# Shaping a nanobody against a Psychrobacter glutaredoxin

A loop cysteine, the first in a Cys-His-Leu-Cys motif, marks the site studied here on a glutaredoxin family protein from Psychrobacter. The binder is a 117-residue nanobody (VHH). All structures, and all verdicts on whether binding rises, falls or holds, are computed rather than measured.

Target: MHNDNSIKTLRNRVVAARPDLGNIENIDQWWLLGTTGCHLCDVATQLLTQFQAVQPITYQYVDIADFDESLMMEFATSIPVLLTKTQRLDYPFSVMDLQQLLAS

Starting nanobody: QVQLQESGGGLVEAGGSLRLSCLGSGLVSRLFLMGWFRQAPGKEREFVASIFRGSGKTNYADSVKGRFTISRDNAKNTVYLQMSSLKPEDTAVYYCAGAGGAGAAVWGQGTQVTVSS

In silico complex, binder last:
């Protein structure tokens, strides 16, 4: 269900809540959506840390507690969610899924 | 597994107050966000209030801001909804809910709140 128009709209809503993510240095990074106290978000962070050791990616952690209630509710049952410029990956995701993201 | 049980509902006159409680059991620490929803007969369920377990940040529906307060006691695994200045339109079944992201979404069975005019 992930297409460029859908992802672009979603990313714009995230930037409305976190304008710093719209900056040139951040807009092309991967964004890991999560929150403090989210056990699966900790698991996803560990996976990304391991992936970074062997692949040249950078990411921003984006706390959904910073979102307005509408957007926050949209992610509360989905996080951890990884957003790139063009794709969305909902947990669970694997090293293979991350490799596919990098190739695109 | 996690279970949520609401209590504190009842009949109250307009302008009155009630305090709802939501007791969690099981792996409650997996729910990073807890909240309240309500559903009046013939209407869709609507968001009332939420609280993050870690940061304590709260959110409220516009219809209840200034009248309702959500709070938590993590040691007792309990979330509260203090309702004041109640109106007949607040009449509904109130549901406690919790979210743990991709791993969990949990609902209580609900408690009836009836506000008489």
């Amino acid at each position: 269900m992930h297409n460029d128009n859908s992802i672009k709209t979603l990313r714009n809503r995230v930037v409305a809540a976190r304008p710093d993510l719209g900056n040139i240095e951040n807009i092309d990074q991967w964004w890991l959506l999560g929150t403090t106290g989210c056990h699966l978000c900790d698991v996803a962070t560990q996976l990304l840390t391991q992936f970074q050791a062997v692949q040249p990616i950078t990411y921003q952690y984006v706390d959904i507690a910073d979102f307005d209630e509408s957007l926050m509710m949209e992610f509360a049952t989905s996080i951890p969610v990884l957003l790139t410029k063009t794709q969305r990956l909902d947990y669970p995701f694997s090293v293979m899924d991350l490799q596919q993201l990098l190739a695109s | 597994q996690v279970q949520l049980q609401e209590s504190g509902g009842g009949l109250v006159e307009a302008g009155g107050s009630l305090r709802l409680s939501c007791l969690g059991s099981g792996l409650v620490s997996r729910l990073f966000l807890m909240g309240w929803f309500r559903q009046a007969p013939g209407k869709e369920r609507e968001f009332v209030a939420s609280i993050f377990r870690g940061s304590g940040k709260t959110n409220y529906a516009d219809s209840v801001k200034g009248r309702f307060t959500i709070s938590r006691d993590n040691a007792k695994n309990t979330v509260y909804l203090q309702m004041s200045s109640l109106k007949p339109e607040d009449t509904a079944v109130y549901y406690c809910a919790g979210a743990g992201g991709a791993g969990a979404a949990v609902w209580g069975q609900g408690t009836q709140v009836t506000v008489s005019s």

Numbering runs sequentially along each chain, without an antibody scheme. Every replacement is made in the nanobody, on the best design so far, called the current lead.

## Trial 1: p.Arg30Thr/p.Gly100Leu/p.Gly101Ile

Problem: CDR1 Arg30 rests on target His39. In CDR3, Gly100 grazes target Ala76 and Gly101 forms a backbone hydrogen bond with it. What binding outcome is expected from these replacements?

Solution: Probably greatly diminished binding, so the start remains the lead. No reliable pose emerges. Bulky side chains may crowd a loop that lies close against the target.

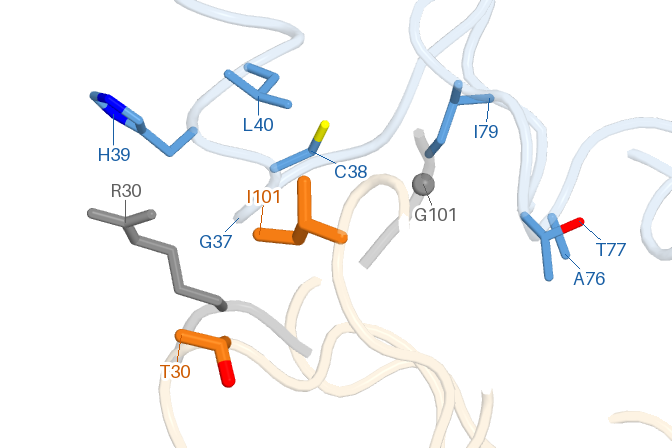
p.Gly101Ile and p.Arg30Thr near target His39 and Ala76, with old side chains gray, new ones orange and target residues blue. The close-ups each come from a single predicted structure, whose polar contacts are dashed; the text counts only contacts that most of the models share.

## Trial 2: p.Ser50Thr/p.Ala105Phe

Problem: CDR2 Ser50 brushes target Met72 and Met73, and CDR3 Ala105 brushes target Thr77. Does this pair improve complementarity?

Solution: Yes, predicted binding improves, and both carry forward. Thr50 still makes only light contact. Phe105 packs on target Met73 and Thr77, and binder Gly103 gains a backbone bond to Thr77, though binder Phe47 leaves Met73. An aromatic ring plausibly suits methionine, but neither replacement is tested alone.

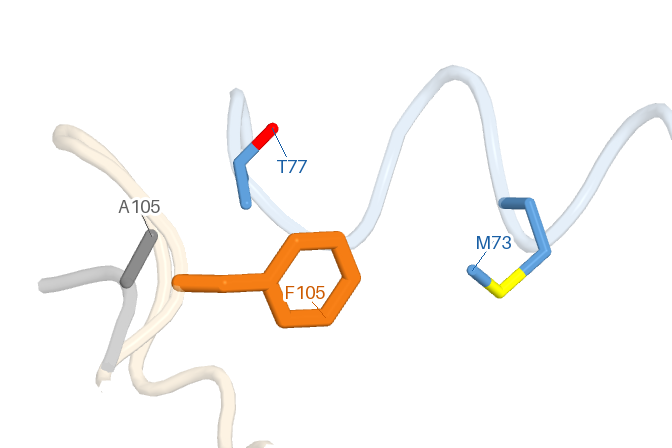
p.Ala105Phe beside target Met73 and Thr77.

## Trial 3: p.Leu33Phe/p.Gly101Ser

Problem: CDR1 Leu33 lies against target Met72, and Gly101 bonds to target Ala76, backbone to backbone. Is binding diminished in this variant?

Solution: Yes, sharply in the prediction, and the pair is dropped. Phe33 adds contact with target Ala76, but Ser101 loses the backbone bond. Binder Arg30, Phe32 and Asn59 also shed contacts, suggesting that the added bulk unsettles the fit.

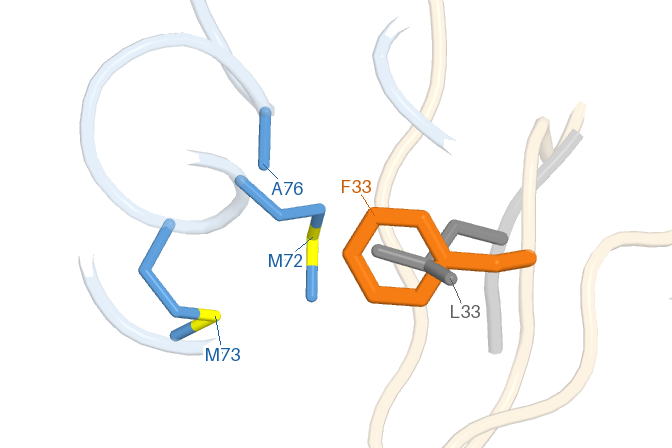
p.Leu33Phe with target Met72, Met73 and Ala76.

## Trial 4: p.Ala99Tyr/p.Gly101Phe

Problem: CDR3 Ala99 packs on target Ala76, Gly101's bonding partner. With aromatics at both positions, does the binder hold on any differently?

Solution: Yes, it is predicted to lose much of its hold, and the lead stands. No dependable pose is found, perhaps because the rings cannot fit where the chains approach so closely.

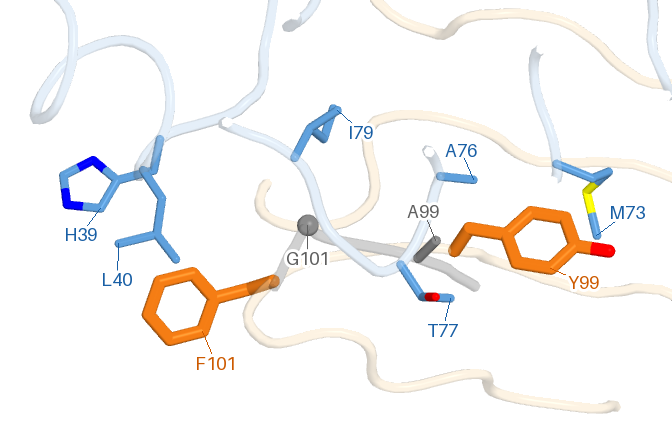
p.Ala99Tyr/p.Gly101Phe near target Ala76, Thr77 and Ile79.

## Trial 5: p.Phe32Glu/p.Lys57Gln/p.Asn59Glu

Problem: CDR1 Phe32 nestles among target Thr35, Cys38, Ala76 and Ile79. In CDR2, Lys57 packs on target Ala65 and bonds to its backbone, while Asn59 meets target Glu69. What outcome is expected?

Solution: Probably far weaker binding, so none is kept. The pose becomes uncertain. Glu32 would bury a charge in a largely nonpolar pocket, and Glu59 could repel target Glu69.

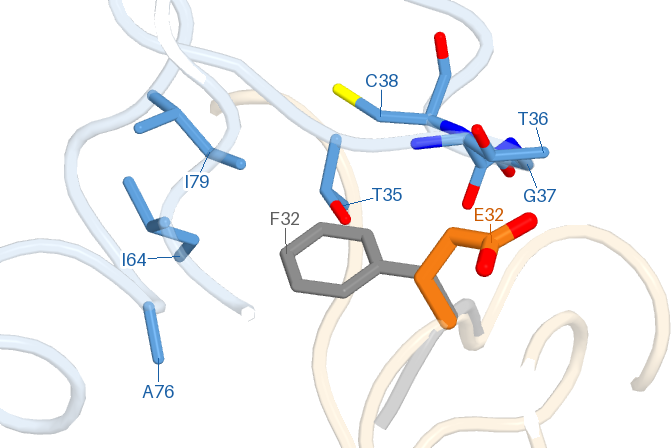
p.Phe32Glu, laid onto the earlier pose, among target Thr35, Cys38, Ala76 and Ile79.

## Trial 6: p.Arg30Gln

Problem: Arg30 leans on target His39. Does a neutral glutamine fit better?

Solution: No, predicted binding is essentially unchanged, and Arg30 stays. Gln30 makes no lasting target contact, so the His39 contact appears dispensable.

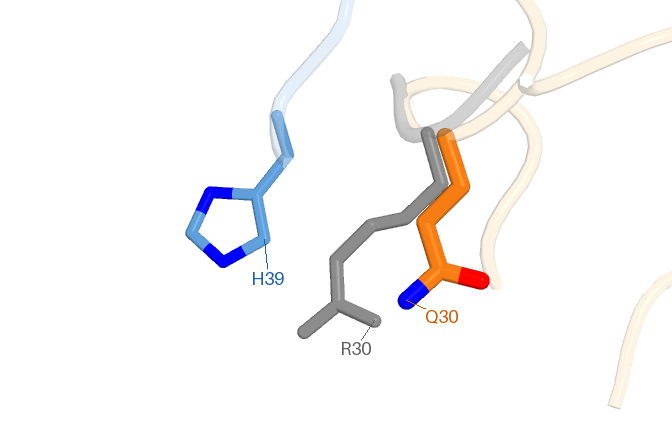
p.Arg30Gln beside target His39.

## Trial 7: p.Arg30Ser/p.Ala99Gln

Problem: Arg30 touches target His39, and Ala99 touches target Ala76. Does this pair diminish binding?

Solution: Yes, a large loss is predicted, and both are discarded. Ser30 has no stable contact. Gln99 reaches target Ala76 and Thr77, and binder Lys57 bonds to the target's Phe67 backbone, but binder Phe105 leaves Met73. Since losing the His39 contact was harmless before, Gln99 is the likelier cause.

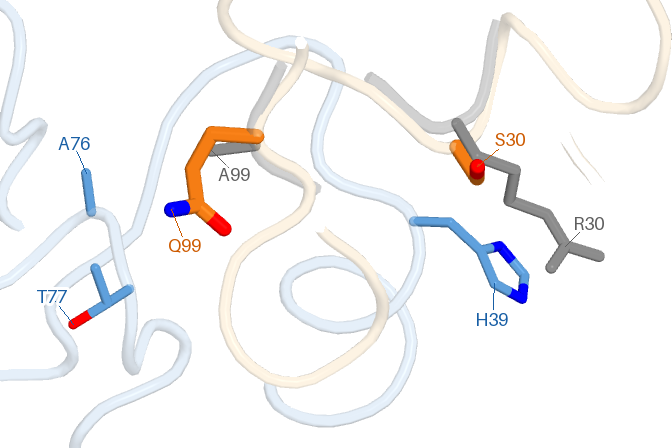
p.Ala99Gln and p.Arg30Ser with target His39, Ala76 and Thr77.

## Trial 8: p.Phe32Tyr

Problem: Phe32 fills the pocket of target Thr35, Cys38, Ala76 and Ile79. Does adding a hydroxyl alter the binder's grip?

Solution: Yes, it is predicted to hold on better, and Tyr32 joins the lead. The ring keeps its packing and gains a hydrogen bond to the target's Ala76 backbone, probably the source of the improvement. Binder Gly101 gives up its own bond to Ala76, while Ala99 shifts to target Thr77 and Gly103 bonds further to that residue.

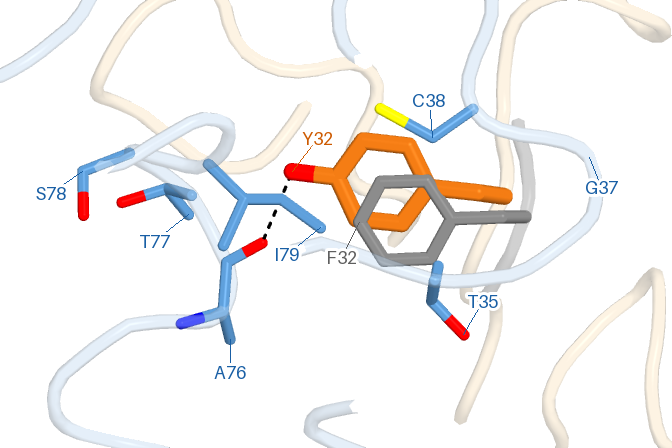
p.Phe32Tyr among target Thr35, Cys38, Ala76 and Ile79.

## Trial 9: p.Phe52Leu

Problem: CDR2 Phe52 spans target Thr35, Ile64, Ala65 and Met72. What is expected from leucine here?

Solution: Probably diminished binding, so Phe52 stays. Leu52 reaches only Ala65, and new backbone bonds elsewhere fail to compensate. This patch seems to need the breadth of a ring.

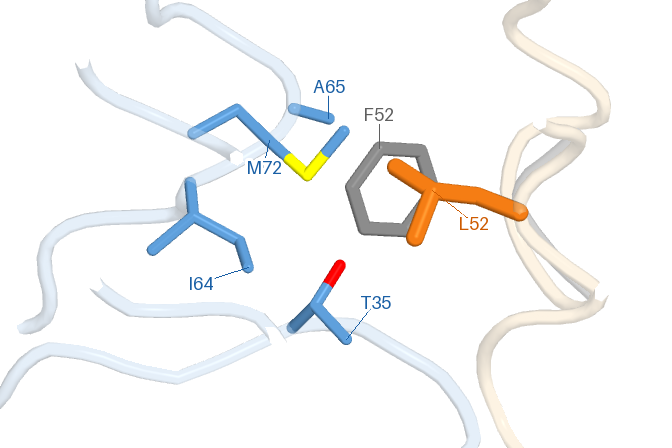
p.Phe52Leu with target Thr35, Ile64, Ala65 and Met72.

## Trial 10: p.Leu33Ser/p.Asn59Phe

Problem: Leu33 now skims target Met72 and Ala76, while Asn59 packs on target Glu69 and Met72. Do these replacements improve complementarity?

Solution: No, predicted binding worsens greatly, and the lead stands. No convincing pose forms. Phe59 may crowd the target's helix, or Ser33 may remove support for neighboring Tyr32.

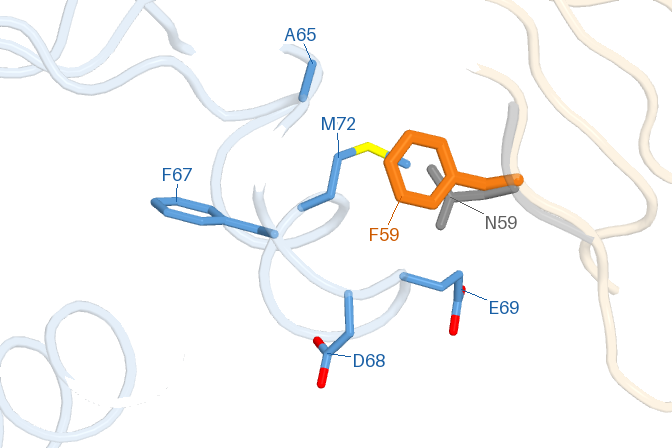
p.Asn59Phe, laid onto the earlier pose, near target Glu69 and Met72.

## Trial 11: p.Gly103Ala

Problem: CDR3 Gly103 hydrogen-bonds to target Thr77 through its backbone. Does an added methyl diminish binding?

Solution: No, predicted binding is about the same, and Gly103 stays. Ala103 loses some hydrogen bonding but keeps the backbone-to-backbone link, which apparently tolerates a small side chain.

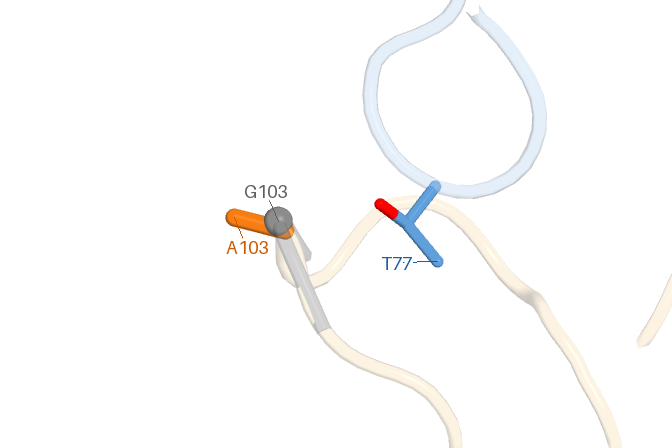
p.Gly103Ala beside target Thr77.

## Trial 12: p.Lys57His

Problem: Lys57 lies on target Ala65 and bonds to its backbone. Does histidine hold on any differently?

Solution: Not really, by prediction, so Lys57 stays. His57 reproduces both contacts, suggesting that a hydrogen-bond donor can serve without a full positive charge.

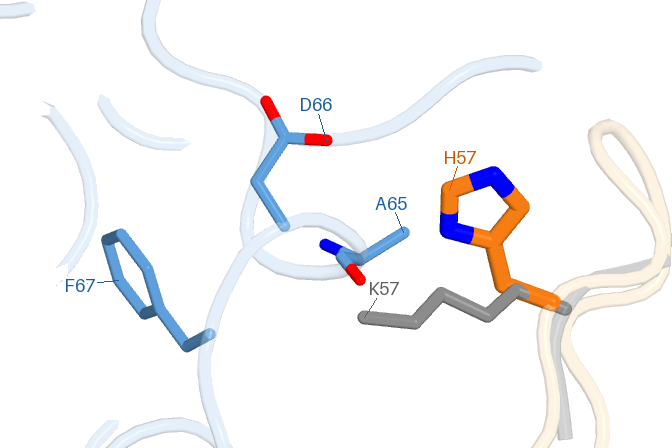
p.Lys57His with target Ala65, Asp66 and Phe67.

## Trial 13: p.Tyr32Lys/p.Ala102Arg/p.Gly103Leu

Problem: Tyr32 occupies the pocket at target Cys38. CDR3 Ala102 grazes target Thr77, and Gly103 bonds to it. What binding outcome is expected?

Solution: Probably much weaker binding, and all are dropped. No pose is trustworthy. Lysine trades the pocket's ring for a charge, and the larger CDR3 residues may obstruct backbone bonding.

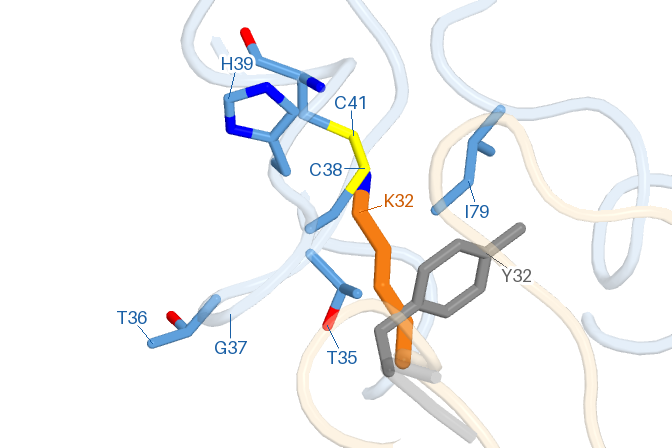
p.Tyr32Lys, laid onto the earlier pose, near target Thr35, Cys38 and Ile79.

## Trial 14: p.Arg53Leu/p.Gly54Val/p.Ala104Lys

Problem: In CDR2, Arg53 has no persistent target contact and Gly54 skims target Thr36. CDR3 Ala104 skims target Thr77. Does this trio improve the fit?

Solution: Yes, predicted binding improves, and all enter the lead. Val54 packs on target Thr36, while Leu53 stays clear and Lys104 only brushes Thr77. Valine's nonpolar contact is the visible gain, though its share is not isolated.

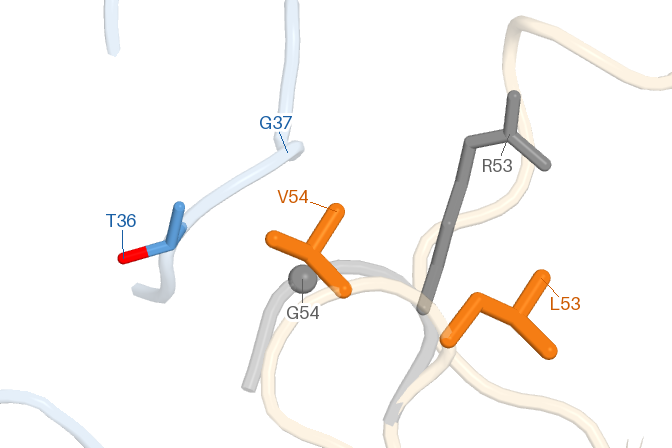
p.Gly54Val and p.Arg53Leu near target Thr36 and Gly37.

## Trial 15: p.Tyr32Trp/p.Phe105Ile

Problem: Tyr32 packs on target Thr35, Cys38 and Ile79 and bonds to Ala76. Phe105 covers target Met73 and Thr77. Is binding diminished in this variant?

Solution: Yes, heavily in the prediction, and neither is kept. Trp32 retains the packing without the hydrogen bond, and Ile105 keeps only Thr77. Binder Phe47, Asn59 and Ala99 also lose contacts, so the larger ring may shift the whole interface.

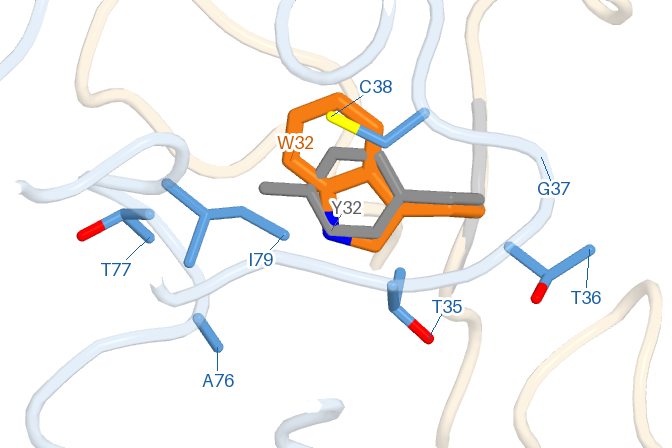
p.Tyr32Trp among target Thr35, Cys38, Ala76 and Ile79.

## Trial 16: p.Leu31His/p.Tyr32Leu/p.Thr50Met

Problem: CDR1 Leu31 grazes target Gly37, Tyr32 sits in its pocket, and Thr50 now packs on target Met72. Does this variant grip differently?

Solution: Yes, its predicted hold is far weaker, and the lead stands. His31 loses contact, Met50 keeps Met72, and Leu32 packs without bonding to target Ala76. Binder Asn59 also leaves target Glu69. Nonpolar contact alone may be a poor substitute for tyrosine's ring and hydroxyl.

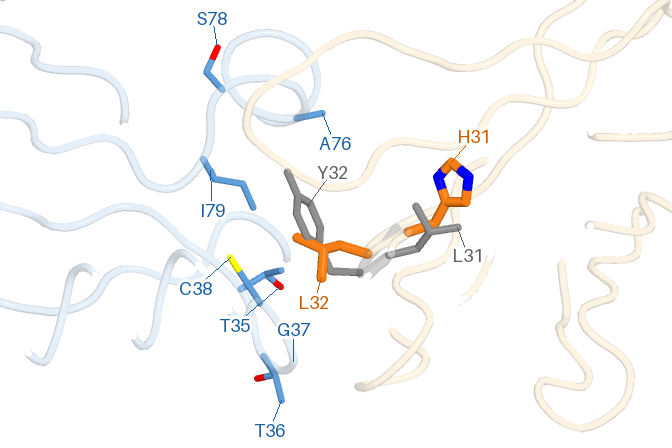
p.Tyr32Leu and p.Leu31His near target Gly37, Cys38 and Ala76.

## Trial 17: p.Tyr32Arg/p.Gly101Ser

Problem: Tyr32 lies against target Cys38, while Gly101 now only brushes target Leu40, Thr77 and Ile79. What is expected from this pair?

Solution: Probably greatly diminished binding, so it is discarded. The nanobody adopts a different pose, with Arg32 salt-bridged to target Asp42 and packed on target Tyr61, which Ser101 grazes. The original pocket seems unwilling to house a charge.

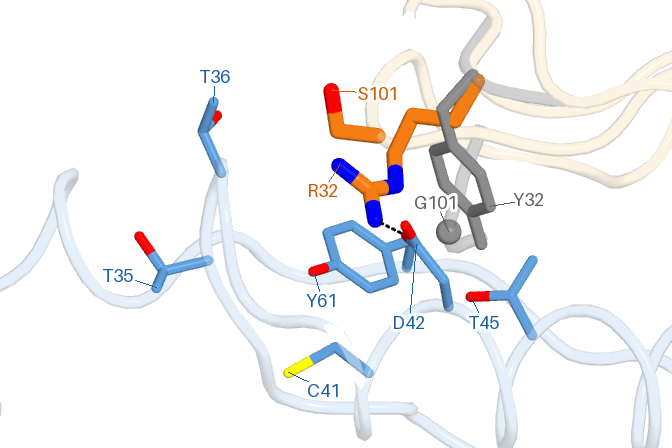
p.Tyr32Arg/p.Gly101Ser near target Asp42 and Tyr61, with the old binder laid onto the new pose.

## Trial 18: p.Lys104Phe/p.Phe105Leu

Problem: Lys104 skims target Thr77, and Phe105 packs on target Met73 and Thr77. Does this pair improve complementarity?

Solution: No, predicted binding barely changes, and the lead stands. Phe104 still only skims Thr77, and Leu105 loses Met73. Binder Ala102 gains a backbone bond to target Ile79 and packs on target Tyr91, perhaps offsetting that loss and weaker bonding by binder Asn59 and Gly103.

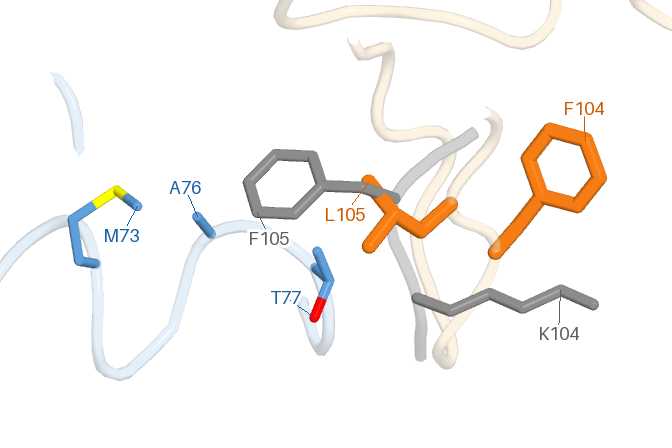
p.Phe105Leu and p.Lys104Phe near target Met73 and Thr77.

## Trial 19: p.Thr50Ser/p.Lys104Phe/p.Phe105Ala

Problem: Thr50 packs on target Met72, Lys104 grazes target Thr77, and Phe105 rests on target Met73 and Thr77. Is binding diminished when positions 50 and 105 revert alongside Phe104?

Solution: No, it is predicted to be about the same, and the lead is retained. All three new residues touch only lightly, but binder Ala102 again engages target Ile79 and Tyr91. Trial 2's replacements are thus dispensable in this setting, possibly because CDR3 has another way to settle.

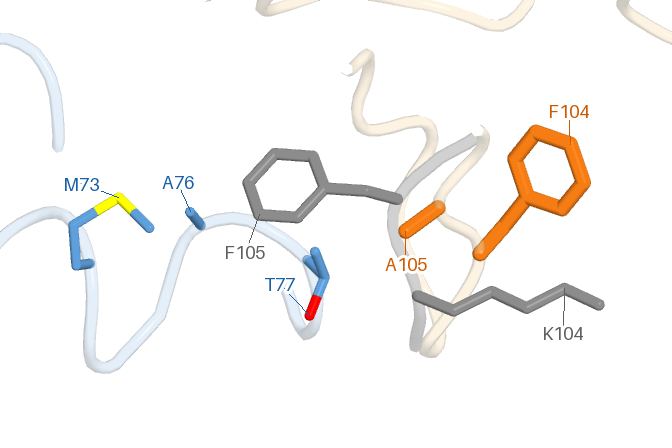
p.Phe105Ala and p.Lys104Phe near target Met73 and Thr77.

## What this target wants from a binder

The best design is the lead from trial 14, carrying p.Phe32Tyr/p.Ser50Thr/p.Arg53Leu/p.Gly54Val/p.Ala104Lys/p.Ala105Phe. Its modelled interface is confident, and its predicted binding is far better than the start's.

Final nanobody: QVQLQESGGGLVEAGGSLRLSCLGSGLVSRLYLMGWFRQAPGKEREFVATIFLVSGKTNYADSVKGRFTISRDNAKNTVYLQMSSLKPEDTAVYYCAGAGGAGKFVWGQGTQVTVSS

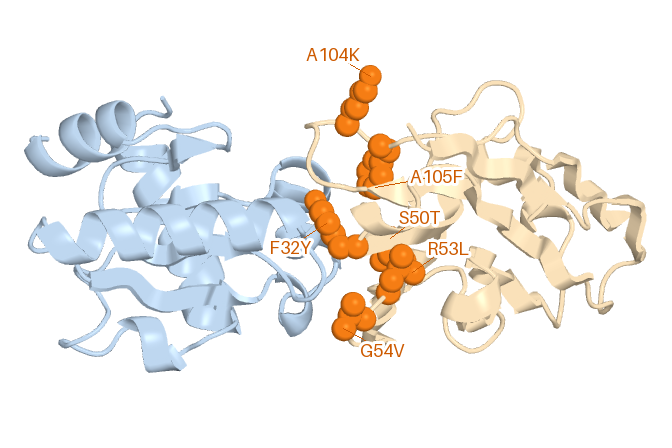
The final complex, with the target pale blue, the binder pale orange and side chains that differ from the start as orange spheres.

The predictions favor two aromatic anchors. Binder Tyr32 packs among target Thr35, Cys38 and Ile79 while bonding to the Ala76 backbone, and binder Phe52 spans target Thr35, Ile64, Ala65 and Met72.

Nonpolar packing surrounds them. Framework Phe37 and Phe47, never varied, join Phe105 on target Met73, while binder Thr50 meets Met72 and Val54 meets Thr36. Along the target's acidic stretch, the models favor polar partners: Asn59 bonds to the Glu69 backbone, and Lys57 finally forms a salt bridge with Asp66, although histidine served equally well earlier.

In CDR3, small residues at 99 to 103 are favored, letting the backbone bond to target Thr77. Binder positions 30, 104 and 105 appear more forgiving. The predictions argue against charge at 32, a smaller side chain at 52, and bulk at 99 to 101, though only the verdict on 52 comes from a replacement tested alone.